The target is COMM domain-containing protein 10, taken as this sequence: MAAPTVIPDTVSVRKAVSLINAIDTGKFSRLLSRILQKLHLKAESTFTEEEEEKLQAAFSVEKQDLHLVLETIAFILEQAVYHNLKPTVLQQQLEHSKLDHDKAEVFATTWAAAGPETVEKFRQRTLSPQKVTVTETHRKYFFIGTEGTQ

The starting design was a 67-residue minibinder: PNFKGMTKEERRKKYLEELDYIQFLIYIFQNRLIILANGPDSEAYKQAEKKLKEWQQKKYELIKEYQ

Computed backbone of the complex, before any changes:
């Protein structure tokens, strides 16, 4: 069954992809890992102002372009979490959106390694509390499924 | 944004680029609210609501300034 397409085709997304393609792949890998590590956290900024200034210098981008890149990456990862995308599906969608192969491969590798843990952290924060058919172990924080669901 | 000193074509191009950016941010935060709506973390939801309102206000201000 086909997973939903999660990356919109807009001018801003195309610009974000172009900017990401220009980033050194090693630096991109570290950036992606840091964003994914903190994705489940509420309200907190992923990077301090000092860290953002260093990123602007390292990527040679204006502040607004840095924020576009950071928000786009976070959005894609949030969609991967919410839809529990397979790493290969995520890679295919990124390449369809014109992300370079090496960048899409870093996304897929990072997602494969850390995705399951991130999905579980998000389930603790995003599941509906109104269903009572969930397991007793996690009843306090979230509910899973409907009547008849394991 | 400041449109001062631009040709009509430059002004329209800048407006459309800014509008697309703001609308993408609105879309991001709308999707984040969907993700958080069924979870116990009301603080994260409130922060996403605050950000959505901020970007919606920026959209209004951009349209007003362009006109």
């Amino acid at each position: 069954m086909a997973a939903p397409t999660v990356i919109p085709d807009t001018v801003s997304v195309r610009k974000a992809v172009s900017l990401i393609n220009a980033i050194d792949t090693g630096k991109f890998s570290r950036l992606l890992s840091r964003i994914l590590q903190k994705l489940h956290l509420k309200a907190e900024s992923t990077f301090t102002e000092e860290e953002e200034e260093k990123l602007q210098a390292a990527f040679s981008v204006e502040k607004q372009d840095l924020h576009l890149v950071l928000e786009t990456i976070a959005f894609i990862l949030e969609q991967a979490v919410y839809h529990n995308l397979k790493p290969t599906v995520l890679q295919q969608q990124l390449e369809h959106s014109k992300l370079d192969h090496d960048k899409a491969e870093v996304f897929a590798t990072t997602w494969a390694a850390a995705g399951p843990e991130t999905v579980e952290k998000f389930r603790q924060r995003t599941l509906s509390p109104q269903k009572v058919t969930v397991t007793e172990t996690h009843r306090k924080y979230f509910f899973i499924g409907t009547e008849g669901t394991q | 944004p400041n449109f001062k000193g631009m040709t009509k074509e430059e002004r329209r191009k800048k407006y459309l680029e800014e509008l697309d950016y703001i609308q993408f941010l609105i879309y991001i935060f709308q999707n984040r609210l969907i993700i958080l709506a069924n979870g116990p973390d009301s603080e994260a939801y409130k922060q996403a609501e605050k950000k959505l309102k901020e970007w919606q206000q920026k959209k209004y201000e951009l349209i007003k300034e362009y006109q």

In the starting model, the binder's first helix lay across a mostly helical site. It ran from target V11 and S12, over the nonpolar L68 and F75 and the acidic E71 and E78, to Y82 and F122, and the following binder loop reached target R125. Nothing was assayed: all structures and effects on binding here are computed predictions.

## Candidate 1

Four edits went into the first helix: D to N at position 20, Y to K at 21, R to K at 32 and I to V at 35. Against the starting design, the predicted outcome was a large loss. The original residues had engaged target S12, L68, E78 and Y82, among others. The variant could not be placed reliably, and no single edit can be blamed.

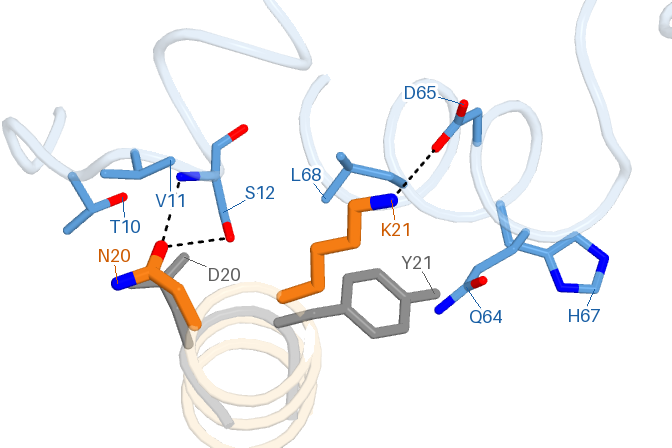
Binder D to N at 20 and Y to K at 21 near target S12, Q64 and L68, with old side chains gray, new ones orange and target residues blue. Throughout, dashed lines are the polar contacts of just the one model drawn; the description keeps to bonds found in a majority of the models.

## Candidate 2

For P to D at position 40, in the loop, the prediction was essentially unchanged affinity. Proline had rested against target Q124 and R125, while aspartate only grazed R125 and T126, so that packing probably mattered little. The edit was not kept.

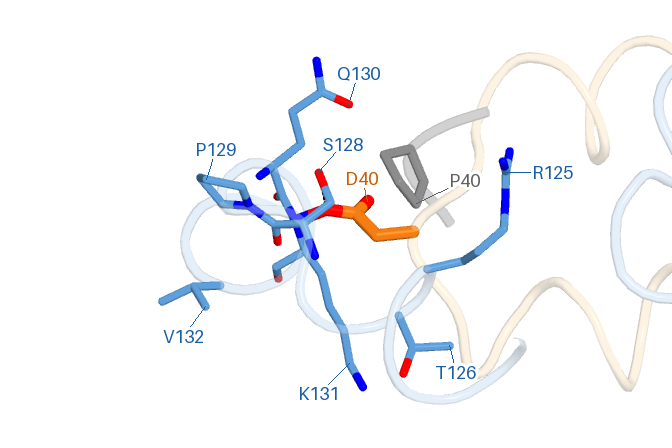
Binder P to D at 40 beside target R125 and T126.

## Candidate 3

With D to Y at position 20, R to K at 32, L to H at 36 and A to S at 44, this variant was predicted to bind far more weakly than the running best. No dependable pose emerged. Losing binder D20's hydrogen bonds to target S12 is one plausible cause, confounded by the other edits.

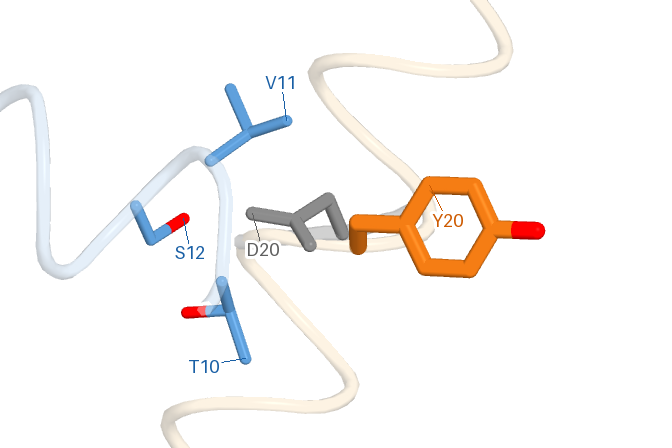
Binder D to Y at 20, overlaid on the earlier pose, near target T10, V11 and S12.

## Candidate 4

The computed outcome for R to K at position 32 alone was a loss. From the first helix, arginine had formed salt bridges with target E71 and E78; lysine kept only E78, although binder I34 gained packing on target Y82. Arginine's longer, broader side chain probably spans these acids better.

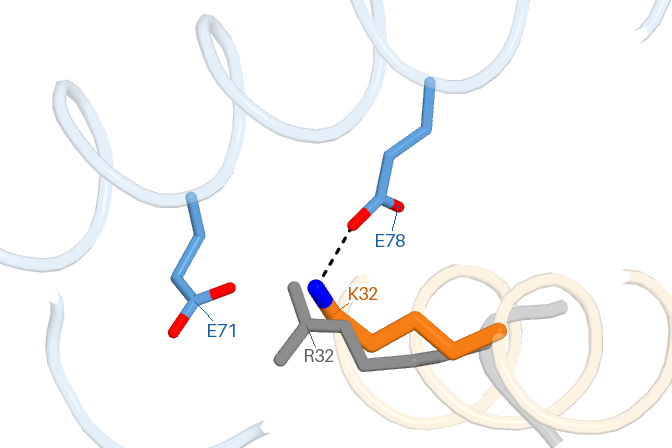
Binder R to K at 32 with target E71 and E78.

## Candidate 5

For N to I at position 38, in the loop, the model predicted lower affinity. Asparagine had brushed target L127, and isoleucine merely brushed T126, which explains little. The binder also shifted, losing the hydrogen bond from its Y21 backbone to target S12, so the cost may have been indirect.

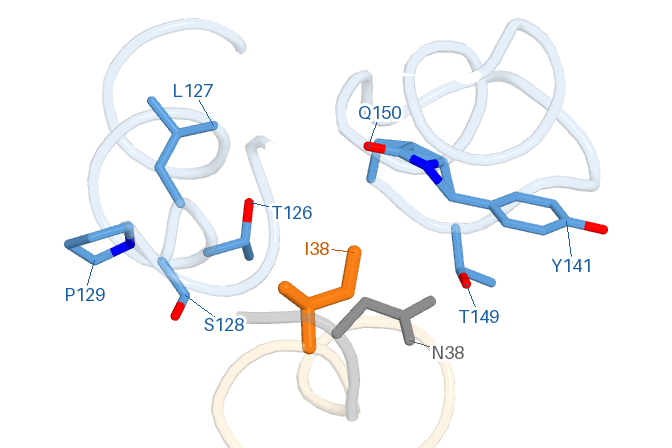
Binder N to I at 38 near target T126 and L127.

## Candidate 6

This variant combined F to Y at position 29, N to H at 38, G to M at 39 and K to R at 50. It was predicted to be the stronger binder and became the running best.

In the first helix, Y29 hydrogen-bonded to target E71, which phenylalanine, lacking a hydroxyl, had only skimmed. In the loop, glancing contacts gave way to H38 packing against target F142 and M39 against target R125. Position 50, in the second helix, had no lasting contact either way. The pose shifted, bringing binder I34 onto target Y82 and binder L36 onto target F122. The credit belongs to the edits as a set.

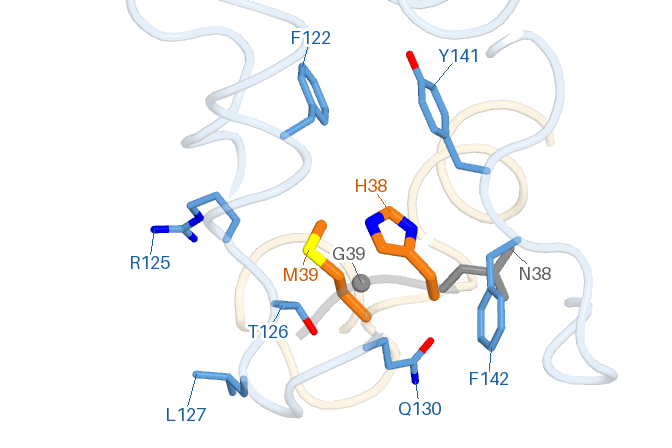
Binder N to H at 38 and G to M at 39 near target R125, T126 and F142.

## Candidate 7

Next came Y to H at position 21, R to E at 32, Y to A at 45 and L to F at 52. Against the new running best, the modelled outcome was a large loss. Binder H21 barely reached target Q64 and L68, where tyrosine had packed. Binder E32 paired with target K42 but sat near E78, probably turning an attraction into repulsion. Positions 45 and 52 stayed off the interface.

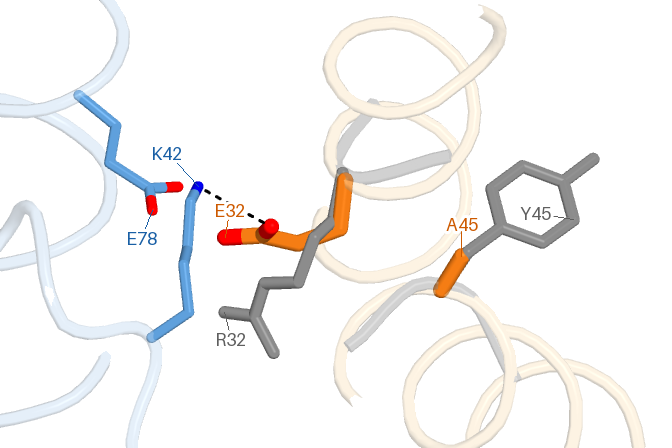
Binder R to E at 32 and Y to A at 45, with the old binder overlaid on the new pose, and target K42 and E78.

## Candidate 8

For Y to W at position 21, Q to S at 30, A to G at 37 and H to N at 38, predicted affinity fell sharply. Binder W21 kept target L68 and gained a backbone hydrogen bond to S12, but lost Q64. Binder N38 gave up the packing on target F142. Positions 30 and 37 made no steady contact, though glycine may have loosened the loop.

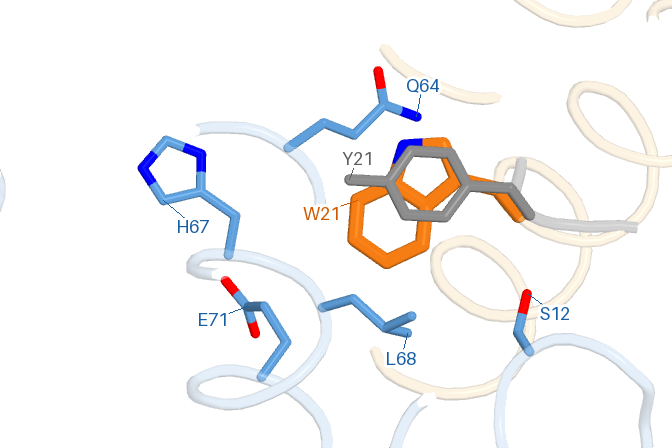
Binder Y to W at 21 among target S12, Q64 and L68.

## Candidate 9

The variant with I to G at position 28 was predicted to be weaker than the running best. Isoleucine had lain against target E71 and F75; glycine hardly met F75, and the binder shifted. Removing the side chain probably left a gap, and glycine also tends to destabilize helices.

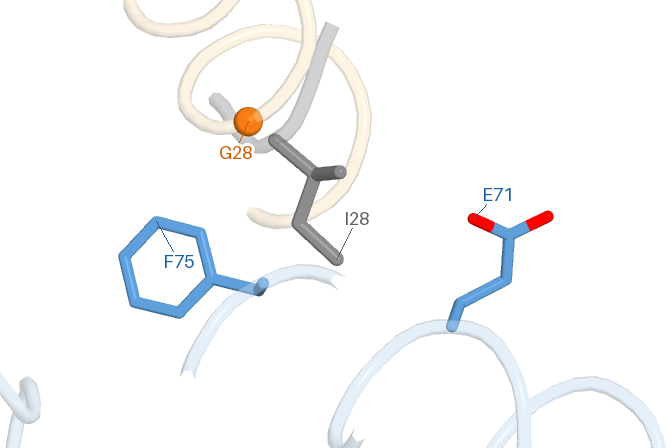
Binder I to G at 28 opposite target E71 and F75.

## Candidate 10

The edits were D to R at position 20, F to Y at 24, L to V at 25 and A to Q at 37. The computed outcome was a large loss, with no trustworthy pose. Binder F24 had nestled among target S12, V13, L68 and T72, where an added hydroxyl might fit poorly. But D20 was replaced too, as was L25, which had leaned on target E71.

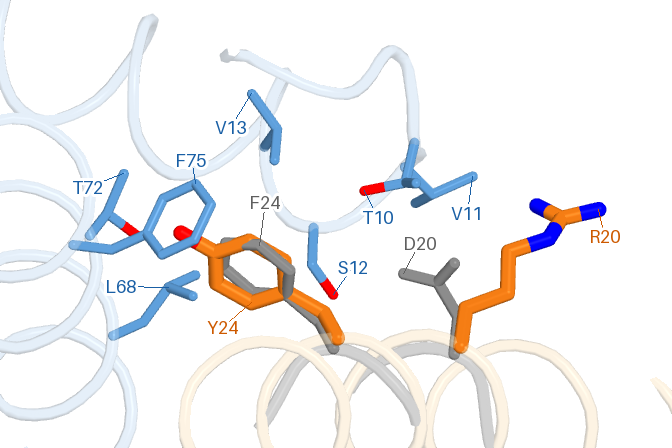
Binder F to Y at 24 and D to R at 20, overlaid on the earlier pose, near target S12, V13, L68 and T72.

## Candidate 11

For D to N at position 20, Q to H at 30, H to E at 38 and Y to H at 45, the prediction was much lower affinity. Again the binder could not be placed with confidence. Of the replaced residues, only D20 and H38 had steadily touched the target, making those edits the likelier causes.

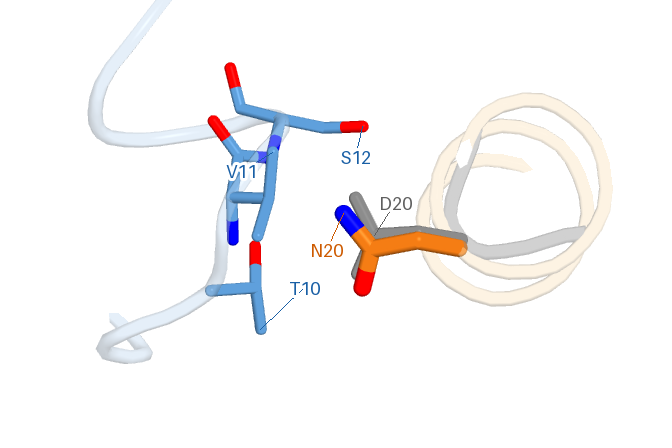
Binder D to N at 20, overlaid on the earlier pose, beside target T10, V11 and S12.

## Candidate 12

With R to M at position 32, the design was expected to bind far more weakly than the running best. Methionine lost the salt bridges to target E71 and E78, and binder I34 and I35 lost packing as the pose moved. Taken with the lysine result, this suggests that both charge and reach matter here.

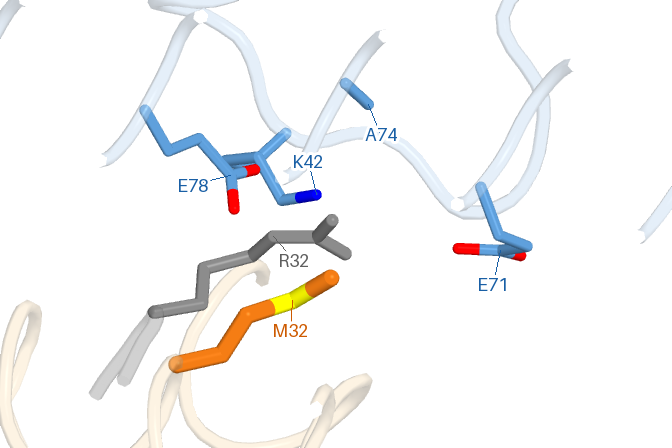
Binder R to M at 32 near target K42, E71 and E78.

## Candidate 13

The predicted outcome for I to W at position 35, late in the first helix, was a large loss. Isoleucine had fitted against target E78, Y82 and F122, whereas tryptophan held only Y82. Its binder neighbours I34 and L36 also lost packing, suggesting that the ring was too bulky for the space.

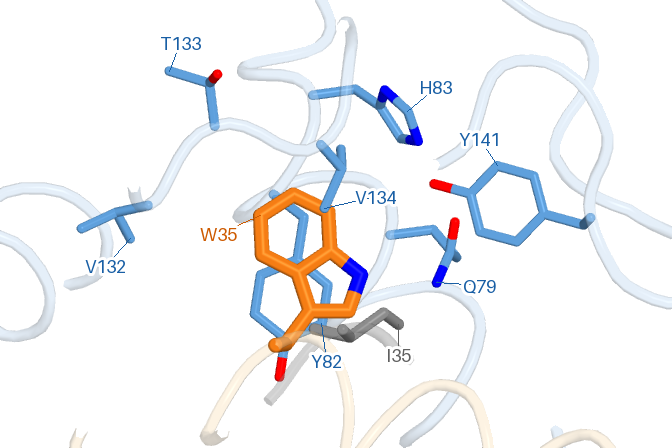
Binder I to W at 35 near target Q79, Y82 and H83.

## Candidate 14

For E to P at position 43, computed affinity stayed about level, and the edit was not kept. Both residues only grazed target A43. Proline was perhaps tolerated because it sat near the start of the second helix, where it disrupts least.

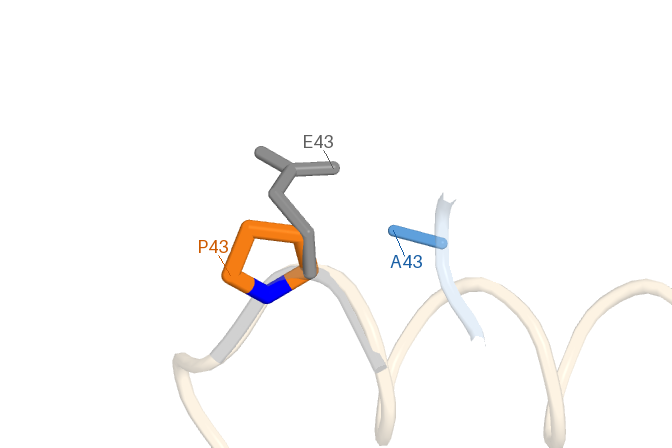
Binder E to P at 43 beside target A43.

## Candidate 15

The variant with I to L at position 35 was predicted to be the stronger binder and became the running best. Leucine met the same target residues, E78, Y82 and F122, so those contacts alone do not explain the gain. Its different branching may have let the binder settle better: H38 now packed against and hydrogen-bonded to target T126, while binder L36 left target F122.

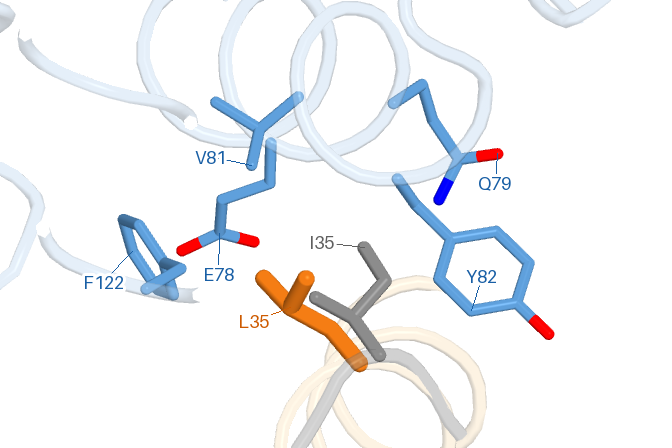
Binder I to L at 35 among target E78, Y82 and F122.

## Candidate 16

Here N to Q at position 31 came with three reversions: L to I at 35, H to N at 38 and M to G at 39. The modelled outcome was a large loss. Positions 31 and 35 kept their partners. Binder N38 lost histidine's hold on target T126, although G39 gained a backbone hydrogen bond there. This fits a role for L35 and H38 without separating them from the other edits.

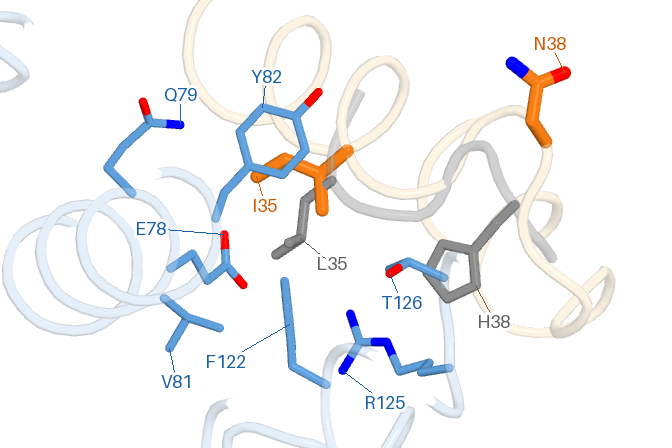
Binder L to I at 35 and H to N at 38 near target Y82, F122 and T126.

## Candidate 17

For I to E at position 34, the prediction was no real change in affinity, and the running best stood. Glutamate still lay against target Y82, perhaps through its methylene groups. Binder H38 lost its hydrogen bond to target T126, suggesting that this bond is dispensable.

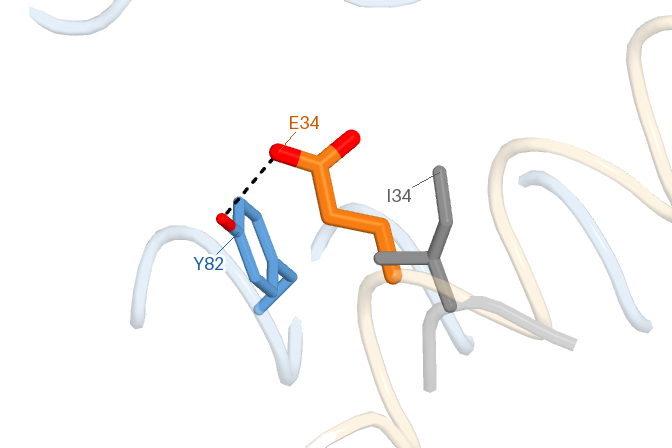
Binder I to E at 34 beside target Y82.

## The final design

The best design overall was candidate 15: PNFKGMTKEERRKKYLEELDYIQFLIYIYQNRLILLAHMPDSEAYKQAERKLKEWQQKKYELIKEYQ

It carried F to Y at position 29, I to L at 35, N to H at 38, G to M at 39 and K to R at 50. It was predicted to bind better than the start, through a confidently modelled interface.

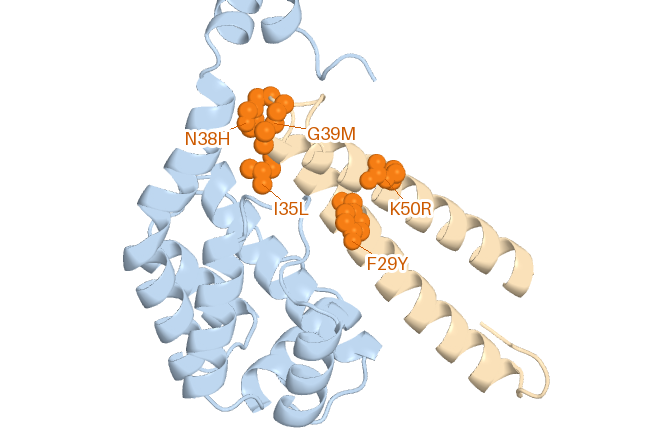
The final complex, with the target pale blue, the binder pale orange and side chains that differ from the start as orange spheres.

## What this target wants

The predictions favor an interface carried by the binder's first helix. Single edits give the clearest guidance: arginine at 32 to bridge target E71 and E78, a nonpolar side chain such as isoleucine at 28 against target F75, and leucine at 35 against target Y82 and F122. They disfavor lysine or methionine at 32, glycine at 28, tryptophan at 35 and, in the loop, isoleucine at 38.

Less firmly, since these positions changed in groups, they favor aspartate at 20 to hydrogen-bond with target S12, and the aromatic Y21 and F24 over target L68. Every candidate that replaced binder D20 lacked a reliable pose. Binder Y29, H38 and M39 arrived together with R50 and are best kept as a set. Positions 34, 40 and 43 each tolerated the one substitution tried, and appear to offer the most freedom.